# Reading a Binder Interface, One Change at a Time: A Minibinder on a Four-Helix Bundle

The target is the four-helix bundle copper-binding protein from *Bacillus weihaiensis*; the sequence here may be one domain of it. Every structure and every outcome below is computed, and none has been measured.

Target sequence: MYTKAYKEEWNVNHQQIQECIQACIEAMTASNACYSACLEEDHVKEMTECIKLDRECADICRVAITSMQTHSPFMMEICKLCADVCEACAKECDKHPHDHCRKCAEACYRCANLCRNMSA

Starting design, an 85-residue minibinder: GLSKEEIRRFFRLIFREIDEAKHSSDSLEEASSFLNAIFRFLNSNRDALLAAVSPDDQDEVRDLLRLAYRRIYEYQVELEEEAAQ

A model of the two together, with the target as the first chain:
């Protein structure tokens, strides 16, 4: 009796989760790339906060990916934290003109939006 | 492909829609729903948009997407804070 509605709901939830996983992968990748690139900047001390937040963002994205892949009962709380950390990373990256910072900020704002939707 | 002028006109319309969703909606829930719809539209069409412009213009498109994603997210946080008060 509920087979069609269940399959449609499962497909929508599956698509939403997979999209968020992909966004977290892209944010993690961009944050790790930004981390490495920041360490190579001539005025690396100006990049200290960006470097710290790139590390934090990449780490929480990795945890969020695992929580979604394993259907963790804490998935909503982890995604909420992930959205907060991605926003903080993106805001810091926006302060800097470098291409790696701009690309990281885009990936992290996109990820923050999708993680917020997962936690709602 | 899309010219620089077409890219900039498109995003001017997008930013106007984002601002109208935040400021002209009838309720906090309606504002949030419109903001999410705009985000879903941009997110679903990101790759097509990047493919439609010259390689030289892709960085500008990425910057405009970043700014749009940022504004949508910041408005959603504001709406959440307003709802909690």
């Amino acid at each position: 009796m509920y087979t069609k509605a269940y399959k449609e709901e499962w497909n929508v939830n599956h698509q939403q989760i997979q999209e968020c996983i992909q966004a977290c992968i892209e944010a993690m990748t961009a944050s790790n790339a930004c981390y490495s690139a920041c360490l190579e900047e001539d005025h690396v001390k100006e990049m200290t906060e960006c470097i710290k937040l790139d590390r934090e963002c990449a780490d929480i994205c990795r945890v969020a990916i695992t929580s979604m892949q394993t259907h963790s009962p804490f998935m909503m709380e982890i995604c909420k934290l992930c959205a907060d950390v991605c926003e903080a990373c993106a805001k810091e990256c926006d302060k800097h003109p470098h291409d790696h910072c701009r690309k990281c900020a885009e990936a992290c704002y996109r990820c923050a939006n999708l993680c917020r939707n997962m936690s709602a | 492909g899309l010219s620089k002028e077409e890219i900039r006109r498109f995003f001017r319309l997008i930013f106007r829609e984002i601002d109208e969703a935040k400021h002209s909606s009838d309720s906090l829930e309606e504002a949030s729903s419109f903001l999410n719809a705009i985000f879903r539209f941009l997110n679903s069409n990101r790759d097509a948009l990047l493919a439609a412009v010259s390689p030289d213009d892709q960085d500008e498109v990425r910057d405009l997407l970043r700014l749009a994603y940022r504004r949508i997210y910041e408005y959603q946080v504001e709406l959440e804070e307003e709802a909690a008060q």

The starting design lays its helices 2 and 3 against the target's helices. From helix 2, the binder's Phe39 rests on target Arg110, Asn113 and Leu114, while Arg40 and Arg46 form salt bridges with target Glu19 and Glu106. Asn36 and Asn43 add hydrogen bonds. From helix 3, Asp63 pairs with target Arg102, Arg66 and Arg70 with Asp94, and Glu80 with Arg116. Tyr69 and Tyr73 supply aromatic surface between these charged pairs. This design is the first incumbent. Each round makes its changes on the incumbent of the moment.

## Round 1

Against the incumbent, the p.Phe39Leu/Arg40Ser/Arg66Ser variant is predicted to tie on affinity, so the starting design stays. On helix 2, Leu39 keeps only Asn113 of Phe39's three partners, and Ser40 loses the salt bridge with target Glu19. On helix 3, Ser66 touches Glu106 but no longer pairs with Asp94. Arg70 loses its Asp94 salt bridge too. In return, the binder's Asn43 settles on Arg110 and Asp59 pairs with Arg102. These new contacts may offset the losses.

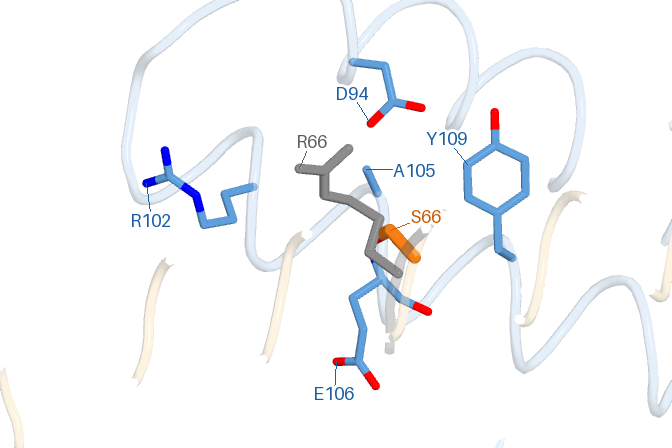
With the old side chain in gray, the new one in orange and the target in blue, p.Arg66Ser is shown near Asp94, Arg102, Ala105, Glu106 and Tyr109. These views use one predicted model apiece and draw its polar contacts as dashes; the discussion ignores those that don't recur across predictions.

## Round 2

With p.Arg62Tyr/Arg70Lys/Glu74Phe tried on helix 3, binding to the target rises, per the model, and this variant becomes the incumbent. Arg62 only grazes target Glu106, whereas Tyr62 lies on Lys103 and Glu106. Lys70 keeps what Arg70 had: a salt bridge with Asp94 and contact with Tyr109. Glu74 scarcely meets Tyr109, but Phe74 covers Glu87, Lys91 and Tyr109. The added aromatic surface probably helps, though the three changes cannot be credited separately.

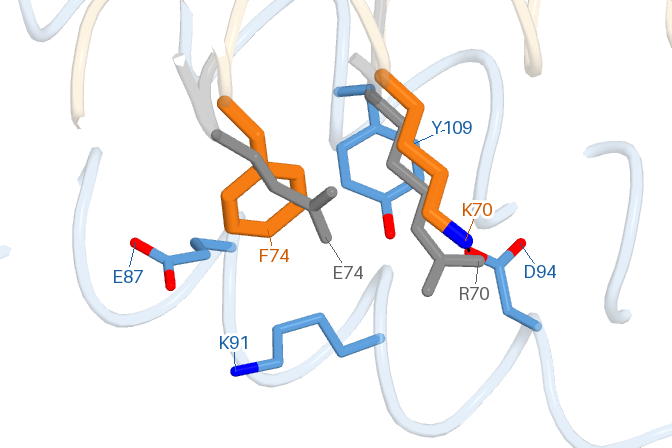
p.Arg70Lys and p.Glu74Phe are shown with target residues Glu87, Lys91, Asp94 and Tyr109.

## Round 3

Under p.Arg46Tyr/Tyr73Asp/Phe74Met, the interface is predicted to become much weaker, and the incumbent stays. On helix 2, Arg46 has salt bridges with target Glu26 and Glu106; Tyr46 merely brushes Glu106. On helix 3, Asp73 gains a salt bridge with Arg116 but gives up Tyr73's hydrogen bond to Glu87 and its contact with Ala112 and Asn113. Met74 holds nothing steadily. One likely cost is Asp73's negative charge sitting close to Glu87.

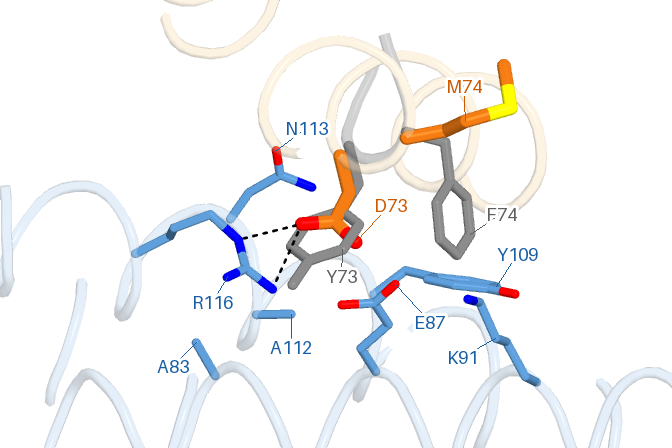
p.Tyr73Asp and p.Phe74Met are shown with target residues Ala83, Glu87, Lys91, Tyr109, Ala112, Asn113 and Arg116.

## Round 4

Against the incumbent, the p.Asn36Ser/Arg66Trp/Glu80Pro variant is predicted to lose heavily on affinity, so nothing is carried forward. Ser36, on helix 2, drops the hydrogen bond to target Asn117. On helix 3, Trp66 still covers Arg102, Ala105, Glu106 and Tyr109, but it meets Asp94 through a hydrogen bond instead of a salt bridge. Pro80 loses Glu80's salt bridge with Arg116. Proline also fits poorly within a helix, which may add to the damage.

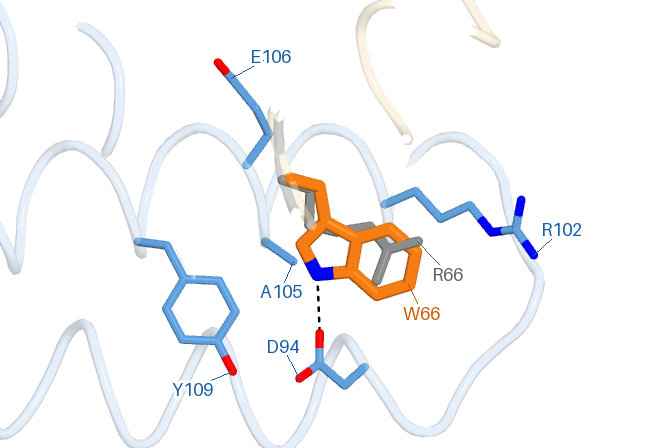
p.Arg66Trp is shown with target residues Asp94, Arg102, Ala105, Glu106 and Tyr109.

## Round 5

With p.Leu65Phe/Tyr69Phe/Lys70Pro/Glu80Gln tried on helix 3, binding to the target drops sharply, per the model; the incumbent stays. Phe65 still rests on target Glu106, and Phe69 keeps every listed contact of Tyr69, including the backbone hydrogen bond to Asn113. Gln80 holds Arg116 by a hydrogen bond in place of a salt bridge. Pro70 stays on Tyr109 but loses the charge pair with Asp94. That loss is a plausible contributor, though the contacts alone hardly explain so large a fall.

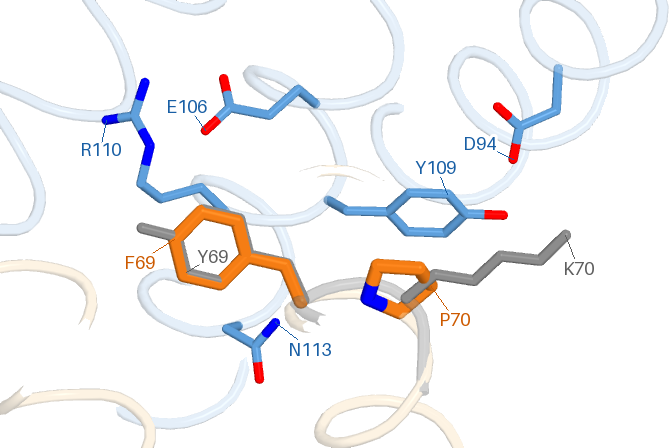
p.Tyr69Phe and p.Lys70Pro are shown with target residues Asp94, Glu106, Tyr109, Arg110 and Asn113.

## Round 6

Under p.Phe39Trp/Tyr62Asn/Tyr69Arg/Lys70Met, the interface is predicted to become much weaker, and the incumbent is kept. The model cannot place this variant reliably, so its new contacts cannot be read. At stake are Phe39's packing on helix 2 and, on helix 3, Tyr62's contact with target Lys103 and Glu106, Tyr69's broad contact and Lys70's salt bridge with Asp94. Arg69 would bring positive charge to a spot where Tyr69 lies against Arg110, a likely source of repulsion.

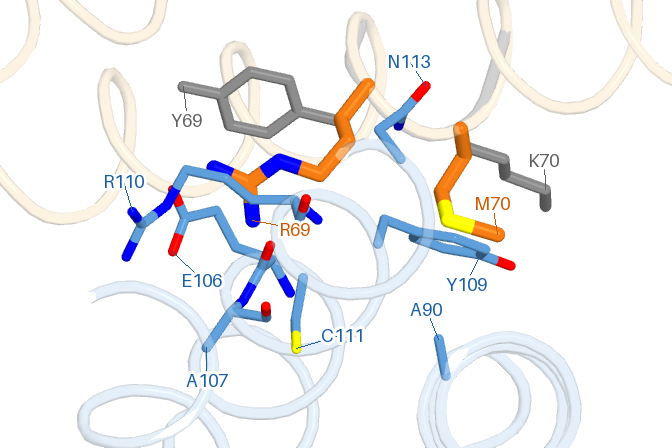
p.Tyr69Arg and p.Lys70Met, laid onto the earlier design's pose, are shown with target residues Ala90, Glu106, Ala107, Tyr109, Arg110, Cys111 and Asn113.

## Round 7

Against the incumbent, the p.Asp63Tyr/Tyr73Leu/Phe74Leu variant is predicted to lose heavily on affinity, and it is set aside. All three positions lie on helix 3. Asp63 pairs with target Arg102, while Tyr63 finds no steady partner. Leu73 keeps most of Tyr73's packing and adds Tyr109, but loses the hydrogen bond to Glu87. Leu74 retains only Lys91. Losing the negative charge that faces Arg102 may matter, although the shares of the three changes are unknown.

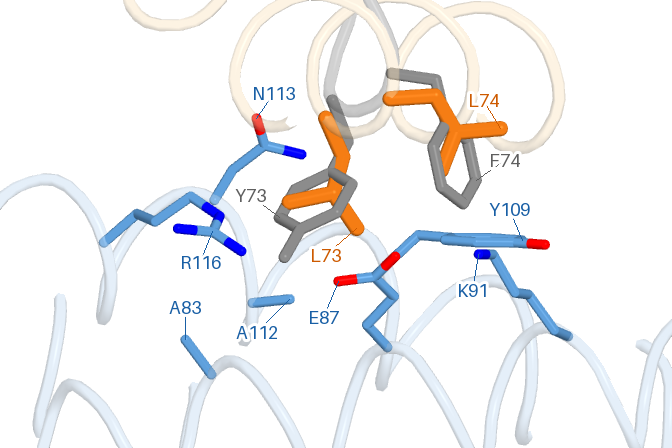
p.Tyr73Leu and p.Phe74Leu are shown with target residues Ala83, Glu87, Lys91, Tyr109, Ala112, Asn113 and Arg116.

## Round 8

With p.Arg40Met/Asn43Val/Phe74Glu tried, binding to the target drops, per the model, and the incumbent stays. On helix 2, Met40 trades the salt bridge with target Glu19 for contact with Leu114, and Val43 settles on Arg110, which Asn43 only skims. On helix 3, Glu74 loses Phe74's contact with Glu87, Lys91 and Tyr109. A charged carboxylate probably cannot replace that aromatic surface, but the trio does not isolate the effect.

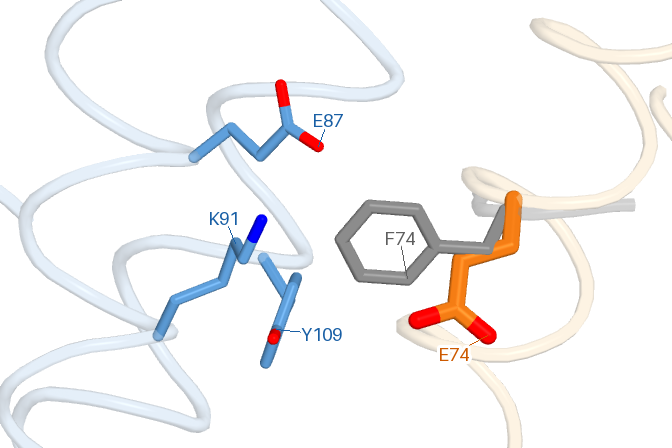
p.Phe74Glu is shown with target residues Glu87, Lys91 and Tyr109.

## Round 9

Under p.Leu65Asn/Tyr69Glu/Gln76Met, the interface is predicted to become much weaker, so the incumbent remains. On helix 3, Asn65 swaps packing on target Glu106 for a hydrogen bond to it. Glu69 gains a salt bridge with Arg110 and keeps the backbone hydrogen bond to Asn113, but leaves Tyr109. Met76 just grazes Asn117, where Gln76 has no steady contact. Glu69 also sits close to Glu106, and repulsion between the two negative charges may outweigh the new pairing.

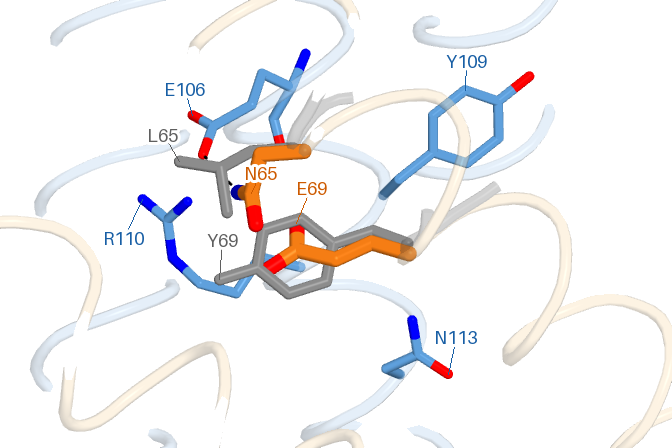
p.Leu65Asn and p.Tyr69Glu are shown with target residues Glu106, Tyr109, Arg110 and Asn113.

## Round 10

Against the incumbent, the p.Leu2Ile/Ser44Arg/Leu50Phe variant is predicted to win on affinity and takes over as incumbent. Ser44, on helix 2, has no steady target contact; Arg44 forms a salt bridge with target Glu19. Position 2, in a loop, and position 50, on helix 2, touch nothing on the target before or after. Arg40 loses its own pairing with Glu19, and Asn36 its bond to Asn117. The opposite charges of Arg44 and Glu19 offer a likely reason, but effects from positions 2 and 50 cannot be excluded.

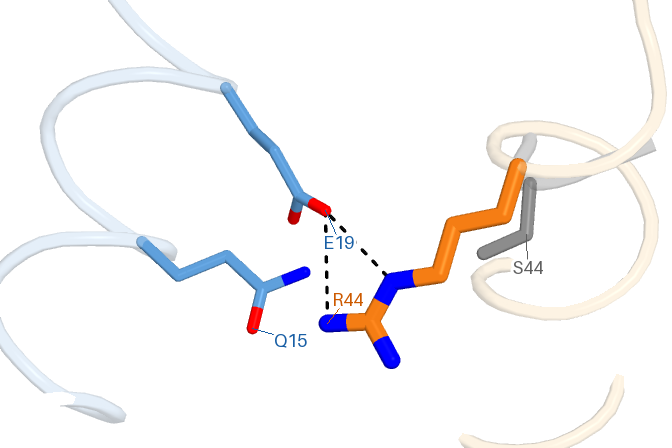
p.Ser44Arg is shown with target residues Gln15 and Glu19.

## Round 11

With p.Asn43Gly/Asp59Pro/Leu65Phe tried, binding to the target drops, per the model, and the incumbent holds. On helix 2, Gly43 loses Asn43's hydrogen bond to target Arg110, as expected when the side chain is removed. On helix 3, Pro59 replaces an aspartate lying near the like-charged Asp99 and barely meets that residue. Phe65 stays on Glu106. Elsewhere, Arg44 loses its salt bridge with Glu19 and Arg46 its packing on Arg110.

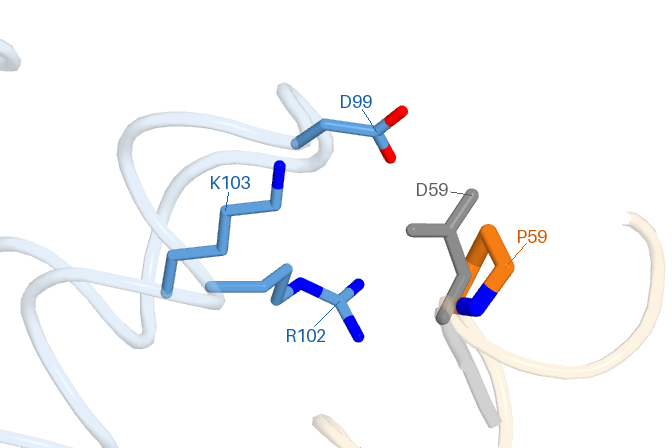
p.Asp59Pro is shown with target residues Asp99, Arg102 and Lys103.

## Round 12

Under p.Arg40Met/Asn43Val/Asp47Ser/Val77Lys, the interface is predicted to become stronger, and this variant is the new incumbent. On helix 2, Met40 covers target Leu114, where Arg40 had no steady contact, and Val43 exchanges a hydrogen bond to Arg110 for packing on it. Ser47, like Asp47, touches nothing on the target. On helix 3, Lys77 pairs with Glu87, despite lying near Arg116. Met40 and Val43 also appear in Round 8's weaker variant, so their value may depend on their companions; the new charge pair at 77 is one plausible gain.

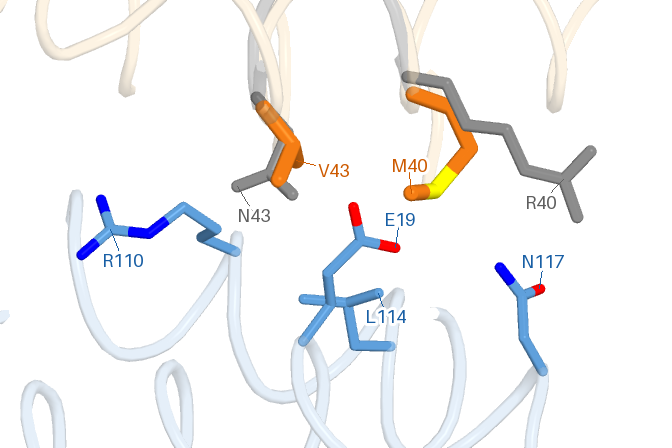
p.Arg40Met and p.Asn43Val are shown with target residues Glu19, Arg110, Leu114 and Asn117.

## Round 13

Against the incumbent, the p.Phe39Tyr/Arg46Glu/Leu65His/Phe74Tyr variant is predicted to lose heavily on affinity, so the incumbent stays. On helix 2, Tyr39 gains hydrogen bonds to the target's backbone at Arg110 and Leu114. Glu46 pairs with Arg110 but now faces Glu106, the former partner of Arg46. On helix 3, His65 remains on Glu106, and Tyr74 keeps Phe74's packing and adds a hydrogen bond to Glu87. Repulsion between Glu46 and Glu106 is a likely cost; the other new contacts look favorable and do not explain the fall.

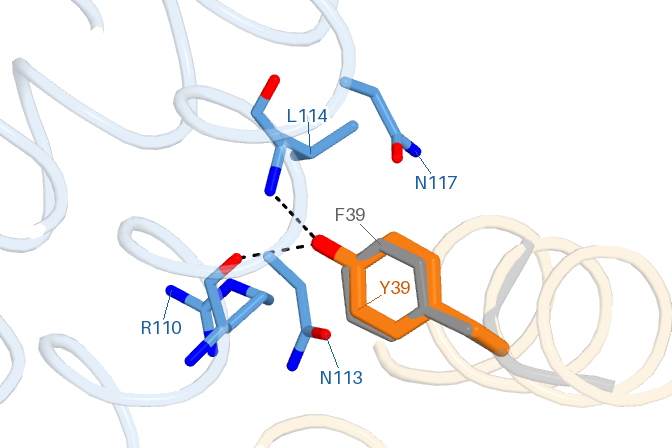
p.Phe39Tyr is shown with target residues Arg110, Asn113, Leu114 and Asn117.

## Round 14

With p.Asp59Glu/Asp63Tyr/Lys70Val/Ile72Arg tried on helix 3, binding to the target drops sharply, per the model, and the incumbent stays. The variant's placement is too uncertain for its contacts to be read. In the incumbent, Asp63 pairs with target Arg102 and Lys70 with Asp94, while Asp59 lies near Asp99 and Ile72 skims Asn113. Tyr63 and Val70 cannot form those salt bridges, which may account for part of the loss.

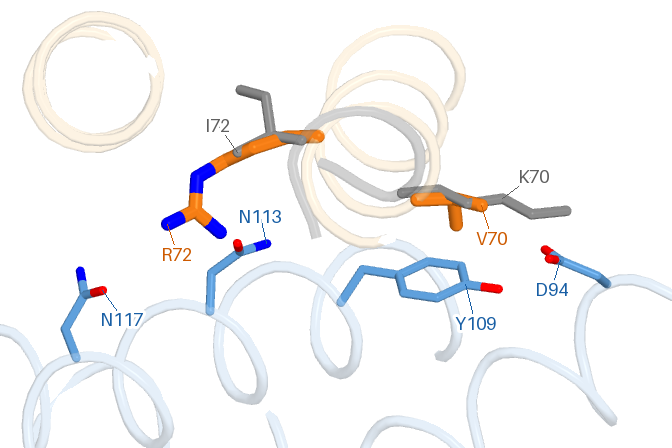
p.Lys70Val and p.Ile72Arg, laid onto the earlier design's pose, are shown with target residues Asp94, Tyr109, Asn113 and Asn117.

## Round 15

Under p.Arg66Leu/Tyr69Met/Lys77Tyr, the interface is predicted to become much weaker, and the incumbent is retained. All three changes are on helix 3. Leu66 still covers target Ala105, Glu106 and Tyr109 but loses the salt bridge with Asp94. Met69 keeps only Arg110, giving up the backbone hydrogen bond to Asn113. Tyr77 loses Lys77's pairing with Glu87. Two lost charge pairs probably contribute, alongside the reduced contact at 69.

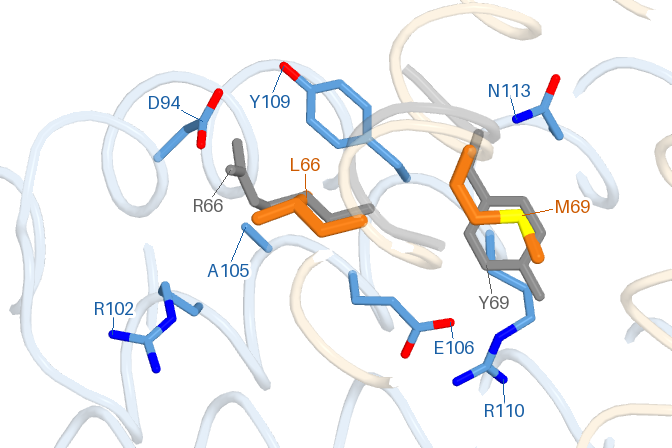
p.Arg66Leu and p.Tyr69Met are shown with target residues Asp94, Arg102, Ala105, Glu106, Tyr109, Arg110 and Asn113.

## Round 16

Against the incumbent, the p.Tyr69Val/Lys70Trp/Phe74Thr variant is predicted to lose heavily on affinity, and nothing is carried forward. Again the model gives no dependable placement. The changes replace three neighbors on helix 3: Tyr69, which spans target Glu106, Tyr109 and Arg110; Lys70, which pairs with Asp94; and Phe74, which covers Glu87, Lys91 and Tyr109. Val69 and Thr74 lack the aromatic rings they replace, a likely but unisolated cause.

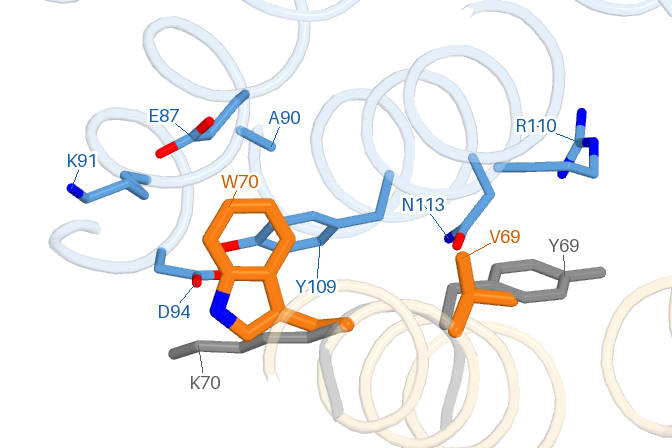
p.Tyr69Val and p.Lys70Trp, laid onto the earlier design's pose, are shown with target residues Glu87, Ala90, Lys91, Asp94, Tyr109, Arg110 and Asn113.

## The final design

The best design overall is the Round 12 variant, which combines the changes from Rounds 2, 10 and 12. It is predicted to bind far more strongly than the starting design.

Final design: GISKEEIRRFFRLIFREIDEAKHSSDSLEEASSFLNAIFMFLVRNRSALFAAVSPDDQDEVYDLLRLAYKRIYFYQKELEEEAAQ

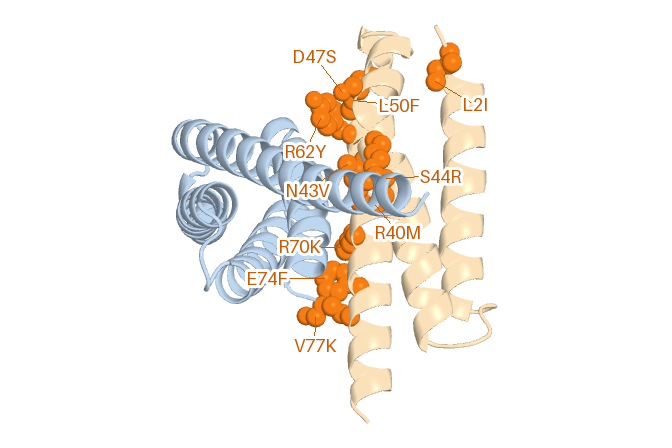
The whole final complex is shown with the target in pale blue, the binder in pale orange and the side chains that differ from the start as orange spheres.

## What this target wants from a binder

The predictions favor a helix 3 that alternates aromatic surface with matched charge. Tyr69 is the most consistent anchor: Phe, Arg, Glu, Met and Val there all appear in much weaker variants, always with other changes. Tyr73 and Phe74 extend the aromatic surface over target Glu87 and Tyr109, and no later replacement at either position appears in a stronger design.

Charge should answer charge. The target's Asp94 favors a positive residue at 70, where Arg and Lys make the same contacts, and Arg66 supports it, although Ser66 appears in a tie. Arg102 suits Asp63, Glu106 suits Arg46, Glu19 suits Arg44, Glu87 suits Lys77 and Arg116 suits Glu80.

On helix 2, Phe39 suits the patch around Asn113 and Leu114, though Leu39 also appears in the tie. Met40 and Val43 work in the final setting but not in every combination. Leu65 is best left alone, since Phe, Asn and His bring no predicted gain.

What to avoid is negative charge facing Glu87 or Glu106, loss of the charge pairs on helix 3, and proline within that helix. Because the changes came in groups, these are well-supported leanings, not isolated effects.